Reading the binding surface of a staphylococcal HTH domain

The surface covered here is a mixed one. Tyrosines and leucines form greasy patches, with lysines, arginines and acidic residues set around and between them. It belongs to an HTH domain-containing protein from Staphylococcaceae; helix-turn-helix domains are best known for binding DNA. The binder is a 93-residue minibinder. Every structure and every binding outcome below is computed; none has been measured.

Target sequence: MDRAFRILTIYNRLLQNKSVNKQQLTLELNTSPRTIQRDIDDIRNFLYESKSWISTPKEITYDYKSESYKLEQDKSENMYFMYDILTGLYLRTPKLSRYFYQYLKLLILKHHSDNQDRLLKYLKCFETNINQE

Starting binder sequence: SRRRRFRFLMQFFFMGRSFVIAQDENGRPVVFVQPFDPNEPLIEDPIVEEPEGLEFRERIRVGGVTYRLYMPPGMRLSRRQRRTLRQVARRLQ

A model of the two together, with the target as the first chain:
Amino acid sequence: MDRAFRILTIYNRLLQNKSVNKQQLTLELNTSPRTIQRDIDDIRNFLYESKSWISTPKEITYDYKSESYKLEQDKSENMYFMYDILTGLYLRTPKLSRYFYQYLKLLILKHHSDNQDRLLKYLKCFETNINQE
Amino acid sequence: SRRRRFRFLMQFFFMGRSFVIAQDENGRPVVFVQPFDPNEPLIEDPIVEEPEGLEFRERIRVGGVTYRLYMPPGMRLSRRQRRTLRQVARRLQ
């Protein structure tokens, strides 16, 4: 089985049906579950790389009850939001004003309680690059 | 054989990846790229070990400095991730 054909077949089925059974894939594509998992990981990498030009980012999840791969909207994008913003601020602003730094800190405390400690630690990495005077 | 140790310079996150910029014992920079793990703590130690399961992928040249990129087999970086990495590397210089 040609690898490129196999990967395109899996991805096209996910696009059309949103879901594809793992065992069905192994039988229809005449390959192993390990090979299917490797193909899925390649598609995951494609989805990460294409986020910049896709309006609705997608990710592949696995549902153990149905033993199926599913193509879903990337729910983890909200989790990455503040990290991507802070990285962008580091790059675009050699100095953050003290006011804006405190605003970000308050925003994290108010709206991101689930991962607040890690976000605050990440924000502090940029504090050493902040000329507050 | 022991895993190699590196001097930590910078960790940043962008588009679902964790990037670690470090230097080997000769001062030559490397970049370790891994999937973003929300449960893994930020690096606070000035010395980091080479992560398991990464392979050398390529060299990138930024401002006259060559960085060796390591990432898991099969991982690829987007153009935006590469641009962001180059920008962070430049700022560290």

At the start, the binder's first strand lays F13 against target Y83 and Y122, F14 against target D84, and M10 against target Y90. A loop puts F36 on target M79, Y80 and Y83, and E44 in a salt bridge with target K121. The last helix brings Q87, V88 and R91 to target Y90, L91 and P94. Each design below is compared with the working design, the best so far.

1. Q: Are F36Y, R80Q and R91I together predicted to be good or bad for binding? In the binder, loop residue F36 packs on target M79, Y80 and Y83. Helix residue R80 only grazes target S52, while R91 packs on target Y90 and P94 and its side chain hydrogen-bonds to their backbone.
A: Bad, by prediction, and the working design stays. The model finds no placement it trusts, so the new contacts can't be read. One likely factor is that I91 has no polar group to replace R91's hydrogen bonds, but the three mutations aren't separated.

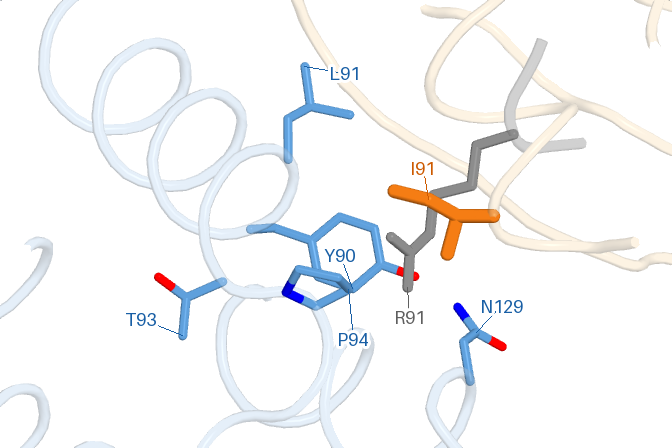
R91I with target Y90, L91, T93, P94 and N129; the old side chain is gray, the new one orange and the target blue. These views use one predicted model apiece and draw its polar contacts as dashes; the discussion ignores those that don't recur across predictions.

2. Q: Would L42I with E44D be something I'd regret ordering, going by predicted binding? Both sit in a binder loop, where L42 packs on target K121 and Y122 and E44 forms a salt bridge with target K121.
A: Not really; predicted binding is about unchanged, and the working design stays. I42 packs on target R118 and K121, and D44 keeps the salt bridge. Both swaps are conservative, one greasy and one acidic, which probably explains the small effect.

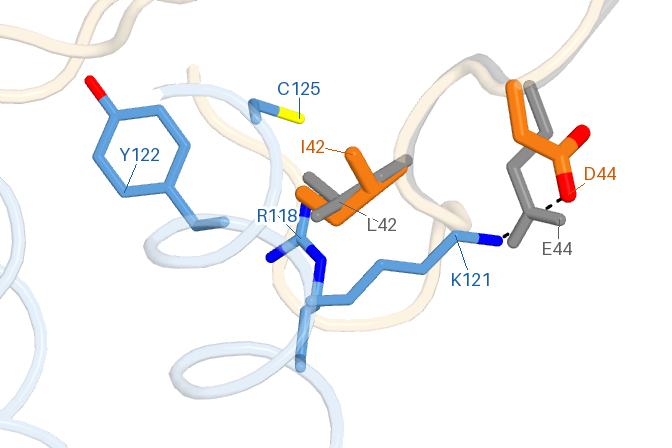
L42I and E44D near target R118, K121, Y122 and C125.

3. Q: How would you characterise the predicted impact of F13Q, S78F and R91T on the bound state? Strand residue F13 packs on target Y83 and Y122, and its backbone hydrogen-bonds to target T87 and Y122. Loop residue S78 packs on target E49, and helix residue R91 holds target Y90 and P94.
A: The bound state is predicted to be destabilised, and the working design stays. Again no trustworthy placement emerges, so there are no contacts to compare. Polar Q13 is probably a poor stand-in for an aromatic ring between two tyrosines, though any of the three mutations could be to blame.

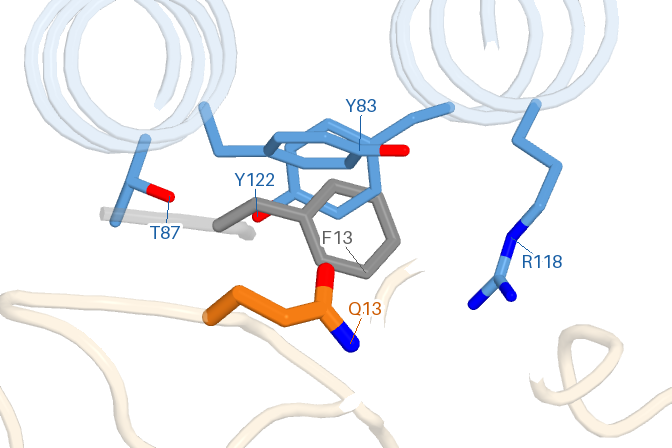
F13Q with target Y83, T87, R118 and Y122.

4. Q: Are F36L, N39P and E44D good or bad for predicted binding? All three are in binder loops: F36 on target M79, Y80 and Y83, N39 just grazing target R118, and E44 paired with target K121.
A: Neither good nor bad; the prediction is about level, and the working design stays. The binder shifts in its modelled position. L36 still packs on target Y80 and Y83, but D44 loses its salt bridge, and the backbone hydrogen bonds from P38 and E40 to target R118 go too. The contacts don't explain why such losses cost so little.

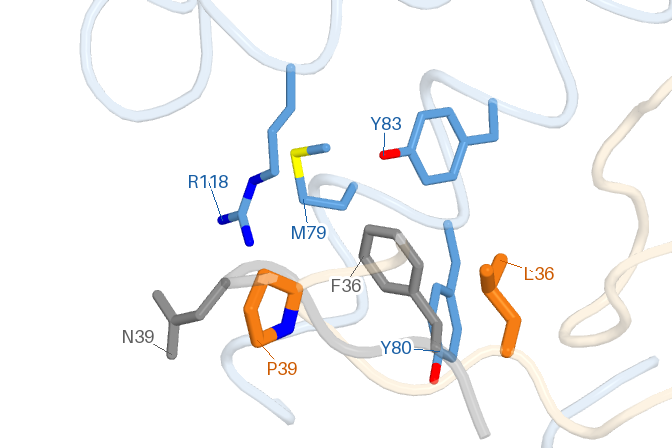
F36L and N39P with target M79, Y80, Y83 and R118.

5. Q: Would I regret ordering Q23R, Q34T and N39D, on predicted binding? Binder strand residues Q23 and Q34 have no steady contact with the target, and loop residue N39 only brushes target R118.
A: Not really; predicted binding is about the same, and the working design stays. None of the new side chains makes a steady contact, although the unchanged F36 now also packs on target R118. Little was touched at these positions before or after, which fits the flat result.

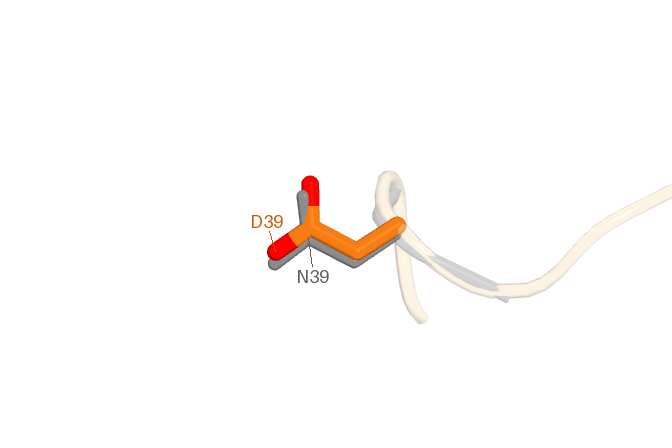
N39D, with no target residue close enough to be drawn.

6. Q: How would you characterise the predicted impact of P35H and R91K on the bound state? Strand residue P35 has no steady target contact, while helix residue R91 packs on target Y90 and P94 and hydrogen-bonds to their backbone.
A: The bound state is predicted to be stabilised, and both mutations join the working design. H35 now packs on target R44 and N45. K91 keeps target Y90 but gives up P94. Nearby, binder D37 gains a salt bridge with target R44. The new contact from H35 is a plausible source of the gain, though K91 came with it.

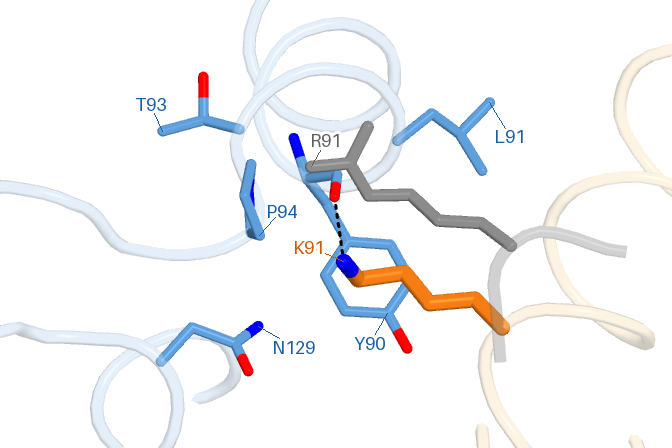
R91K with target Y90, L91, T93, P94 and N129.

7. Q: Are M15N and F36I good or bad for predicted binding? Loop residue M15 reaches target Y48 and D84 through backbone hydrogen bonds, and F36 packs on target Y80, Y83 and R118.
A: Neither good nor bad, by prediction; the working design stays. N15 keeps both hydrogen bonds, as can happen when the backbone makes them. I36 stays on target Y80 and Y83 but leaves R118, and binder E52 gains a salt bridge with target K22. I36 is still greasy, which probably limits the harm.

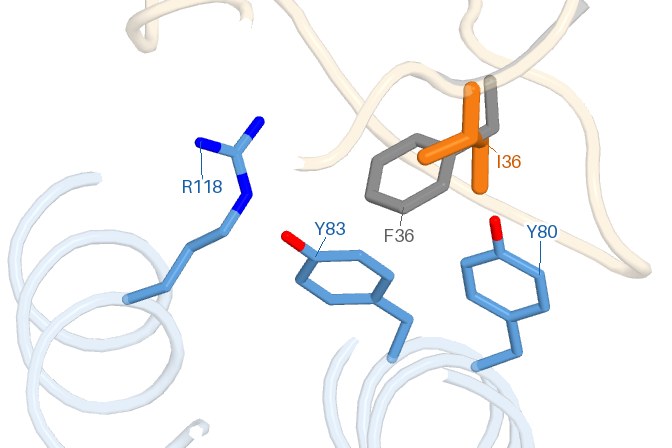
F36I with target Y80, Y83 and R118.

8. Q: Would F36Q, E52K and Q87M be something I'd regret ordering, binding-wise? Loop residue F36 packs on target Y80, Y83 and R118, loop residue E52 grazes target R34, and helix residue Q87 packs on target L91.
A: Probably; predicted binding gets worse, and the working design stays. Q36 holds only target Y80, K52 touches nothing steadily, and M87 stays on target L91. Binder N39 also loses its contacts with target Y62 and Y64. A polar side chain at 36 likely covers the tyrosines less well, but E52K may share the blame.

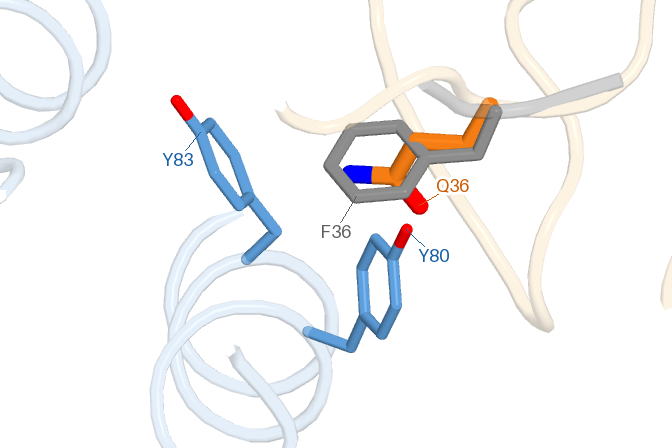
F36Q with target Y80 and Y83.

9. Q: How would you characterise the predicted impact of Q11H and P41A on the bound state? Strand residue Q11 barely reaches target Y122, and loop residue P41 packs on target Y64.
A: The bound state is predicted to be destabilised, and the working design stays. H11 grazes target Y122 much as Q11 did, but A41 no longer reaches Y64, and neighbouring N39 lets go of it as well. Binder F12 does gain packing on target Y122. The smaller A41 probably leaves Y64 less covered.

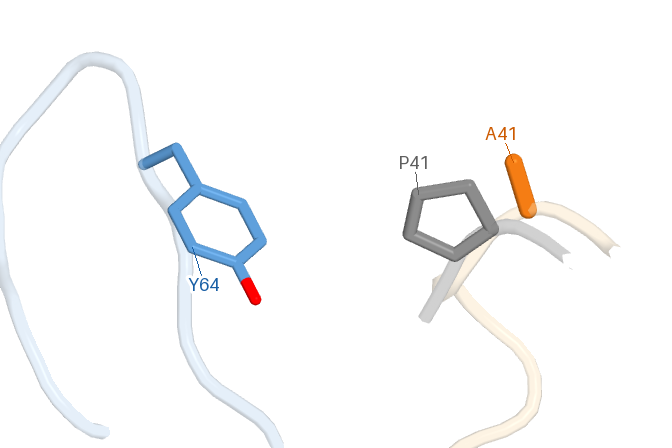
P41A with target Y64.

10. Q: Are F36M and E40S good or bad for predicted binding? Both are loop positions: F36 packs on target Y80, Y83 and R118, and E40 hydrogen-bonds to target R118 through its backbone.
A: Good, by prediction, and both mutations join the working design. M36 stays on target Y80 and Y83. S40 keeps the backbone bond and adds a side-chain hydrogen bond to target Y64. That extra bond may help, but the two mutations aren't tested apart.

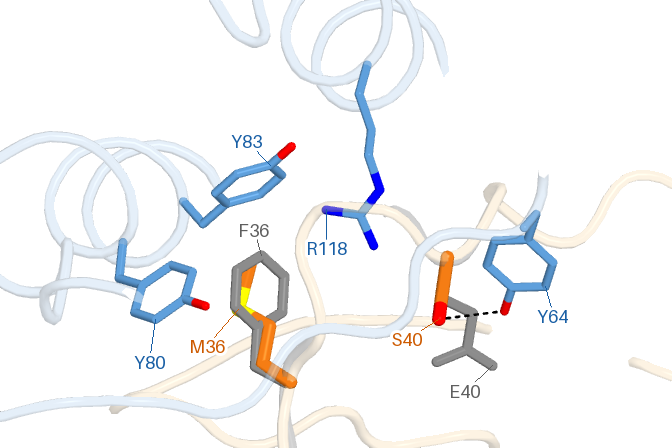
F36M and E40S with target Y64, Y80, Y83 and R118.

11. Q: Would I regret ordering F14W, D37E and E44D, on predicted binding? Strand residue F14 packs on target D84. Loop residue D37 forms a salt bridge with target R44, packs on T61 and hydrogen-bonds to the backbone of Y62, while E44 pairs with target K121.
A: Probably; predicted binding gets much worse, and the working design stays. The model has no trustworthy placement, so new contacts are unknown. W14 is bulkier than F14 and may not fit, but D37E also alters a well-connected residue, and the two can't be told apart.

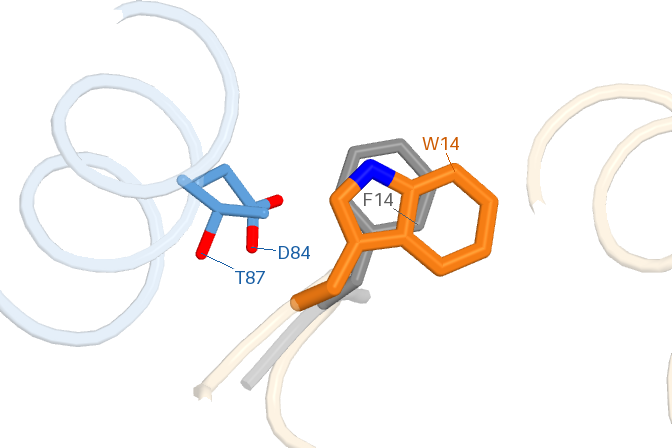
F14W laid onto the earlier design's pose, with target D84 and T87.

12. Q: How would you characterise the predicted impact of F12L and L92F on the bound state? Strand residue F12 lightly touches target T87 and Y122, and helix residue L92 lightly touches target Y90.
A: The bound state is predicted to be destabilised, and the working design stays. L12 actually gains packing on target Y90 and F126, whereas F92 loses its touch and binder V88 comes off Y90. The contacts pull both ways and don't settle the reason.

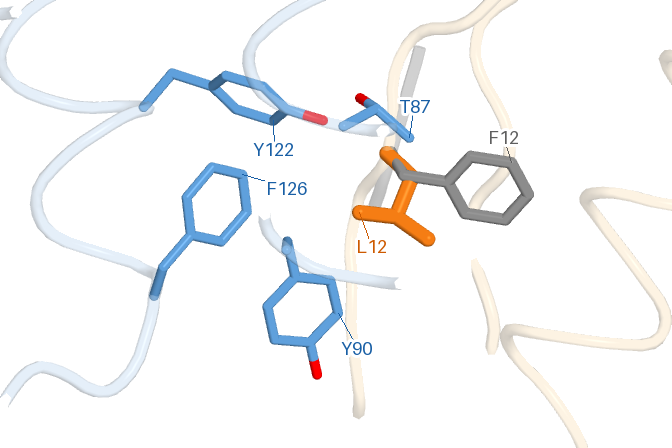
F12L with target T87, Y90, Y122 and F126.

13. Q: Are L42D, V88Q and K91V good or bad for predicted binding? Loop residue L42 packs on target R118, K121 and Y122. On the helix, V88 packs on target Y90 and L91, and K91 packs on Y90 and hydrogen-bonds to its backbone.
A: Bad, by prediction, and by a wide margin; the working design stays. No trustworthy placement remains. Two greasy contacts turn polar and one charged contact turns greasy, so a mismatch at several points is likely, with no way to rank them.

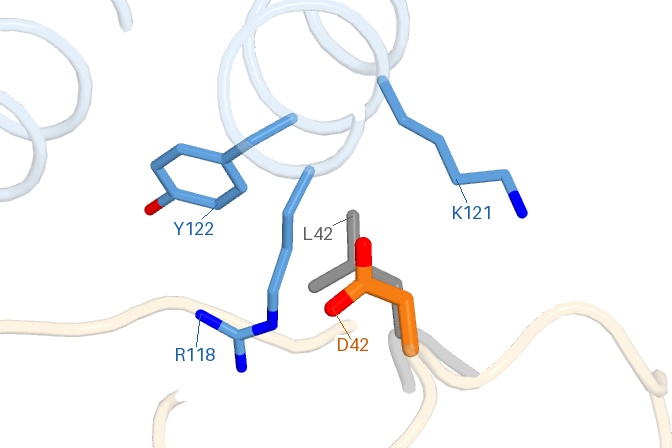
L42D laid onto the earlier design's pose, with target R118, K121 and Y122.

14. Q: Would M15R, E44V and E52Q be something I'd regret ordering, binding-wise? All are loop residues: M15 hydrogen-bonds to target Y48 and D84 through its backbone, E44 pairs with target K121, and E52 grazes target K22, R34 and Q37.
A: Probably; predicted binding gets worse, and the working design stays. R15 keeps the bond to target D84 but not Y48, and V44 and Q52 make no steady contact. Removing two negative charges near target lysines and an arginine is a likely cost.

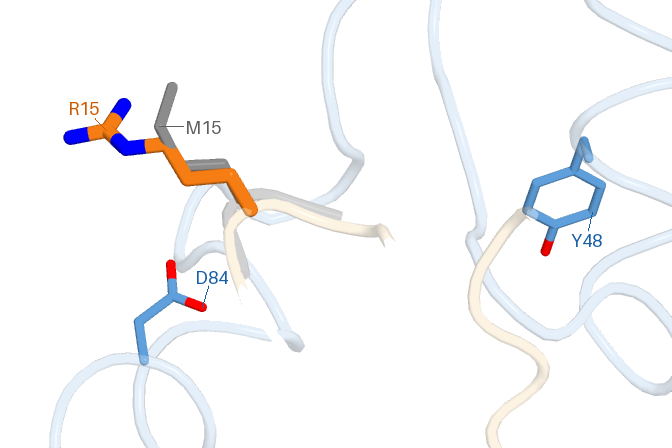
M15R with target Y48 and D84.

15. Q: How would you characterise the predicted impact of H35Y and R76Q on the bound state? Strand residue H35 packs on target R44 and N45, and loop residue R76 grazes target E49.
A: The bound state is predicted to be destabilised, and the working design stays. Y35 keeps its packing and even adds a hydrogen bond to target N45, while Q76 loses touch with E49. The lost attraction between R76 and E49 may matter, but the contacts don't fully explain the result.

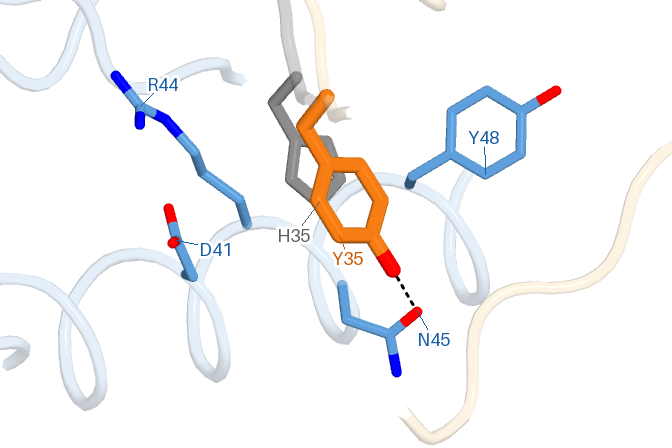
H35Y with target D41, R44, N45 and Y48.

16. Q: Are M10Q, S40K and E55I good or bad for predicted binding? Strand residue M10 packs on target Y90. Loop residue S40 hydrogen-bonds to target Y64 and, through its backbone, to R118. Strand residue E55 has no steady target contact.
A: Good, by prediction, and all three mutations join the working design. Q10 now only grazes target Y90 and F126, K40 packs on Y64 and keeps the backbone bond, and I55 brushes target R38. K40's longer side chain may cover Y64 better, but the gain can't be assigned to one mutation.

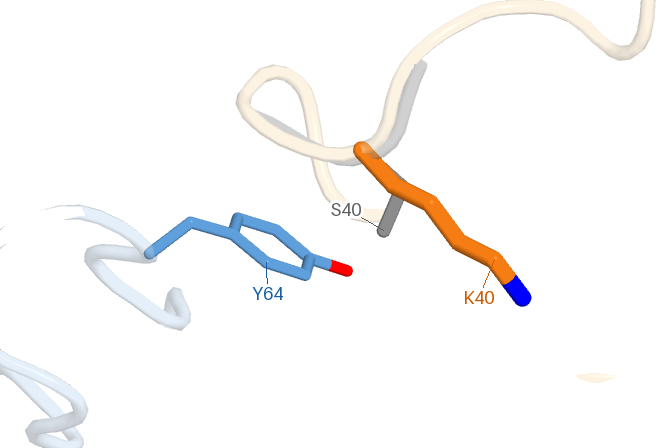
S40K with target Y64.

17. Q: Would I regret ordering E25R, F56L and T84V, on predicted binding? Loop residue E25 and strand residue F56 have no steady target contact, and helix residue T84 lightly touches target T87 and L91.
A: No, it improves predicted binding, and all three mutations join the working design. R25 and L56 still touch nothing steadily, V84 touches the same two residues, and K91 even loses its hydrogen bond to target Y90. The contacts don't explain this gain.

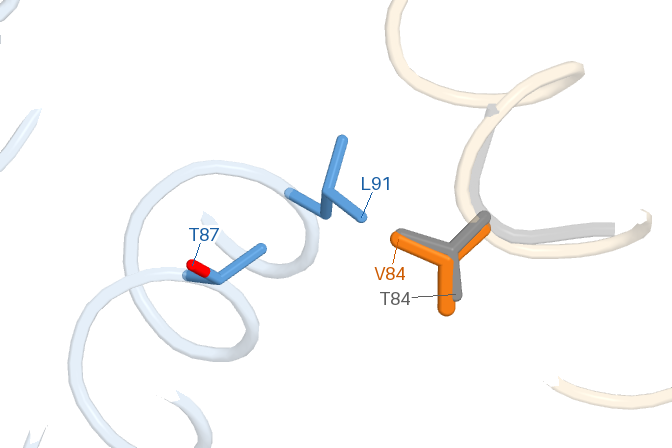
T84V with target T87 and L91.

18. Q: How would you characterise the predicted impact of F14M and P38A on the bound state? Strand residue F14 packs on target D84, and loop residue P38 packs on target T61, K75, M79 and Y80.
A: The bound state is predicted to be destabilised, and the working design stays. M14 packs on target D84 and T87, but A38 leaves T61. Next door, binder D37 swaps its contacts with target R44, T61 and Y62 for Y64. Losing that salt bridge is a likely cost, whichever mutation caused it.

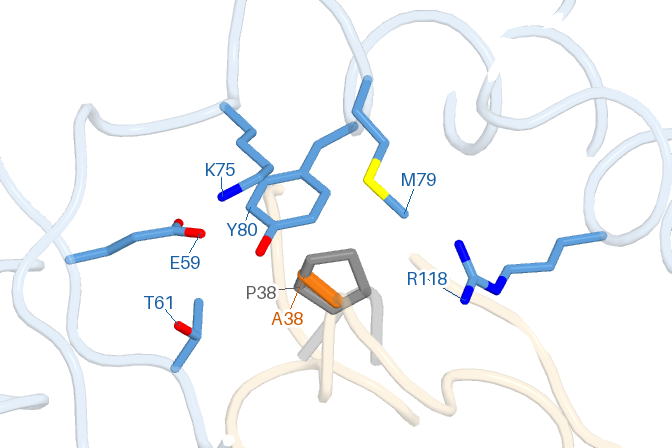
P38A with target E59, T61, K75, M79, Y80 and R118.

The best design overall is therefore the one reached with E25R, F56L and T84V, and it is predicted to bind far better than the start.

Final binder sequence: SRRRRFRFLQQFFFMGRSFVIAQDRNGRPVVFVQHMDPNKPLIEDPIVEEPEGLILRERIRVGGVTYRLYMPPGMRLSRRQRRVLRQVARKLQ

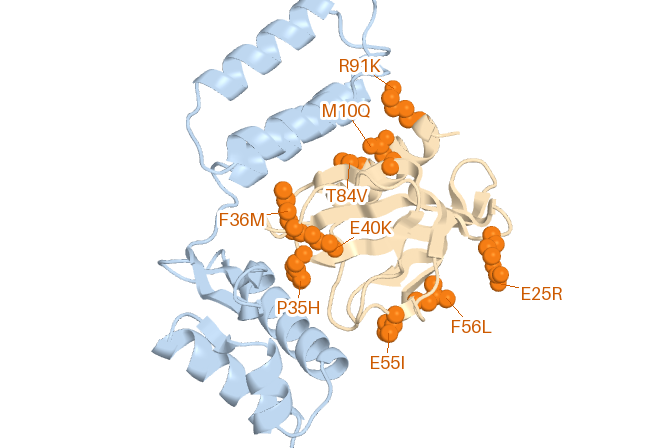
The whole final complex, with the target pale blue, the binder pale orange and the side chains that differ from the start as orange spheres.

What does this target want from a binder? The predictions favor greasy side chains over its tyrosines. At binder 36, facing target Y80 and Y83, M appears in an improved design and L and I in level ones, while Y and Q appear only in worse ones. F13, F14, L42 and V88 are best left greasy: every polar swap tried at 13, 42 or 88 came in a worse design, as did both W and M at 14.

Charge should answer charge. An acid at 44 suits target K121, where D is sometimes tolerated and V came in a worse design. D37 pairs with target R44, and keeping an acid at 52, near target K22 and R34, looks prudent. At 91, beside target Y90, K or R is favored over I, T or V, though always with other mutations alongside.

Around target Y64, the predictions favor keeping P41 and placing K at 40. H at 35 is favored beside target R44 and N45, over both P and Y. P38 looks worth keeping as well, though A was tried there only together with F14M.

Finally, some gains came with mutations that barely touch the target, so contacts alone are not a complete guide. Most mutations were tried in groups, and these lessons are leads to test one at a time.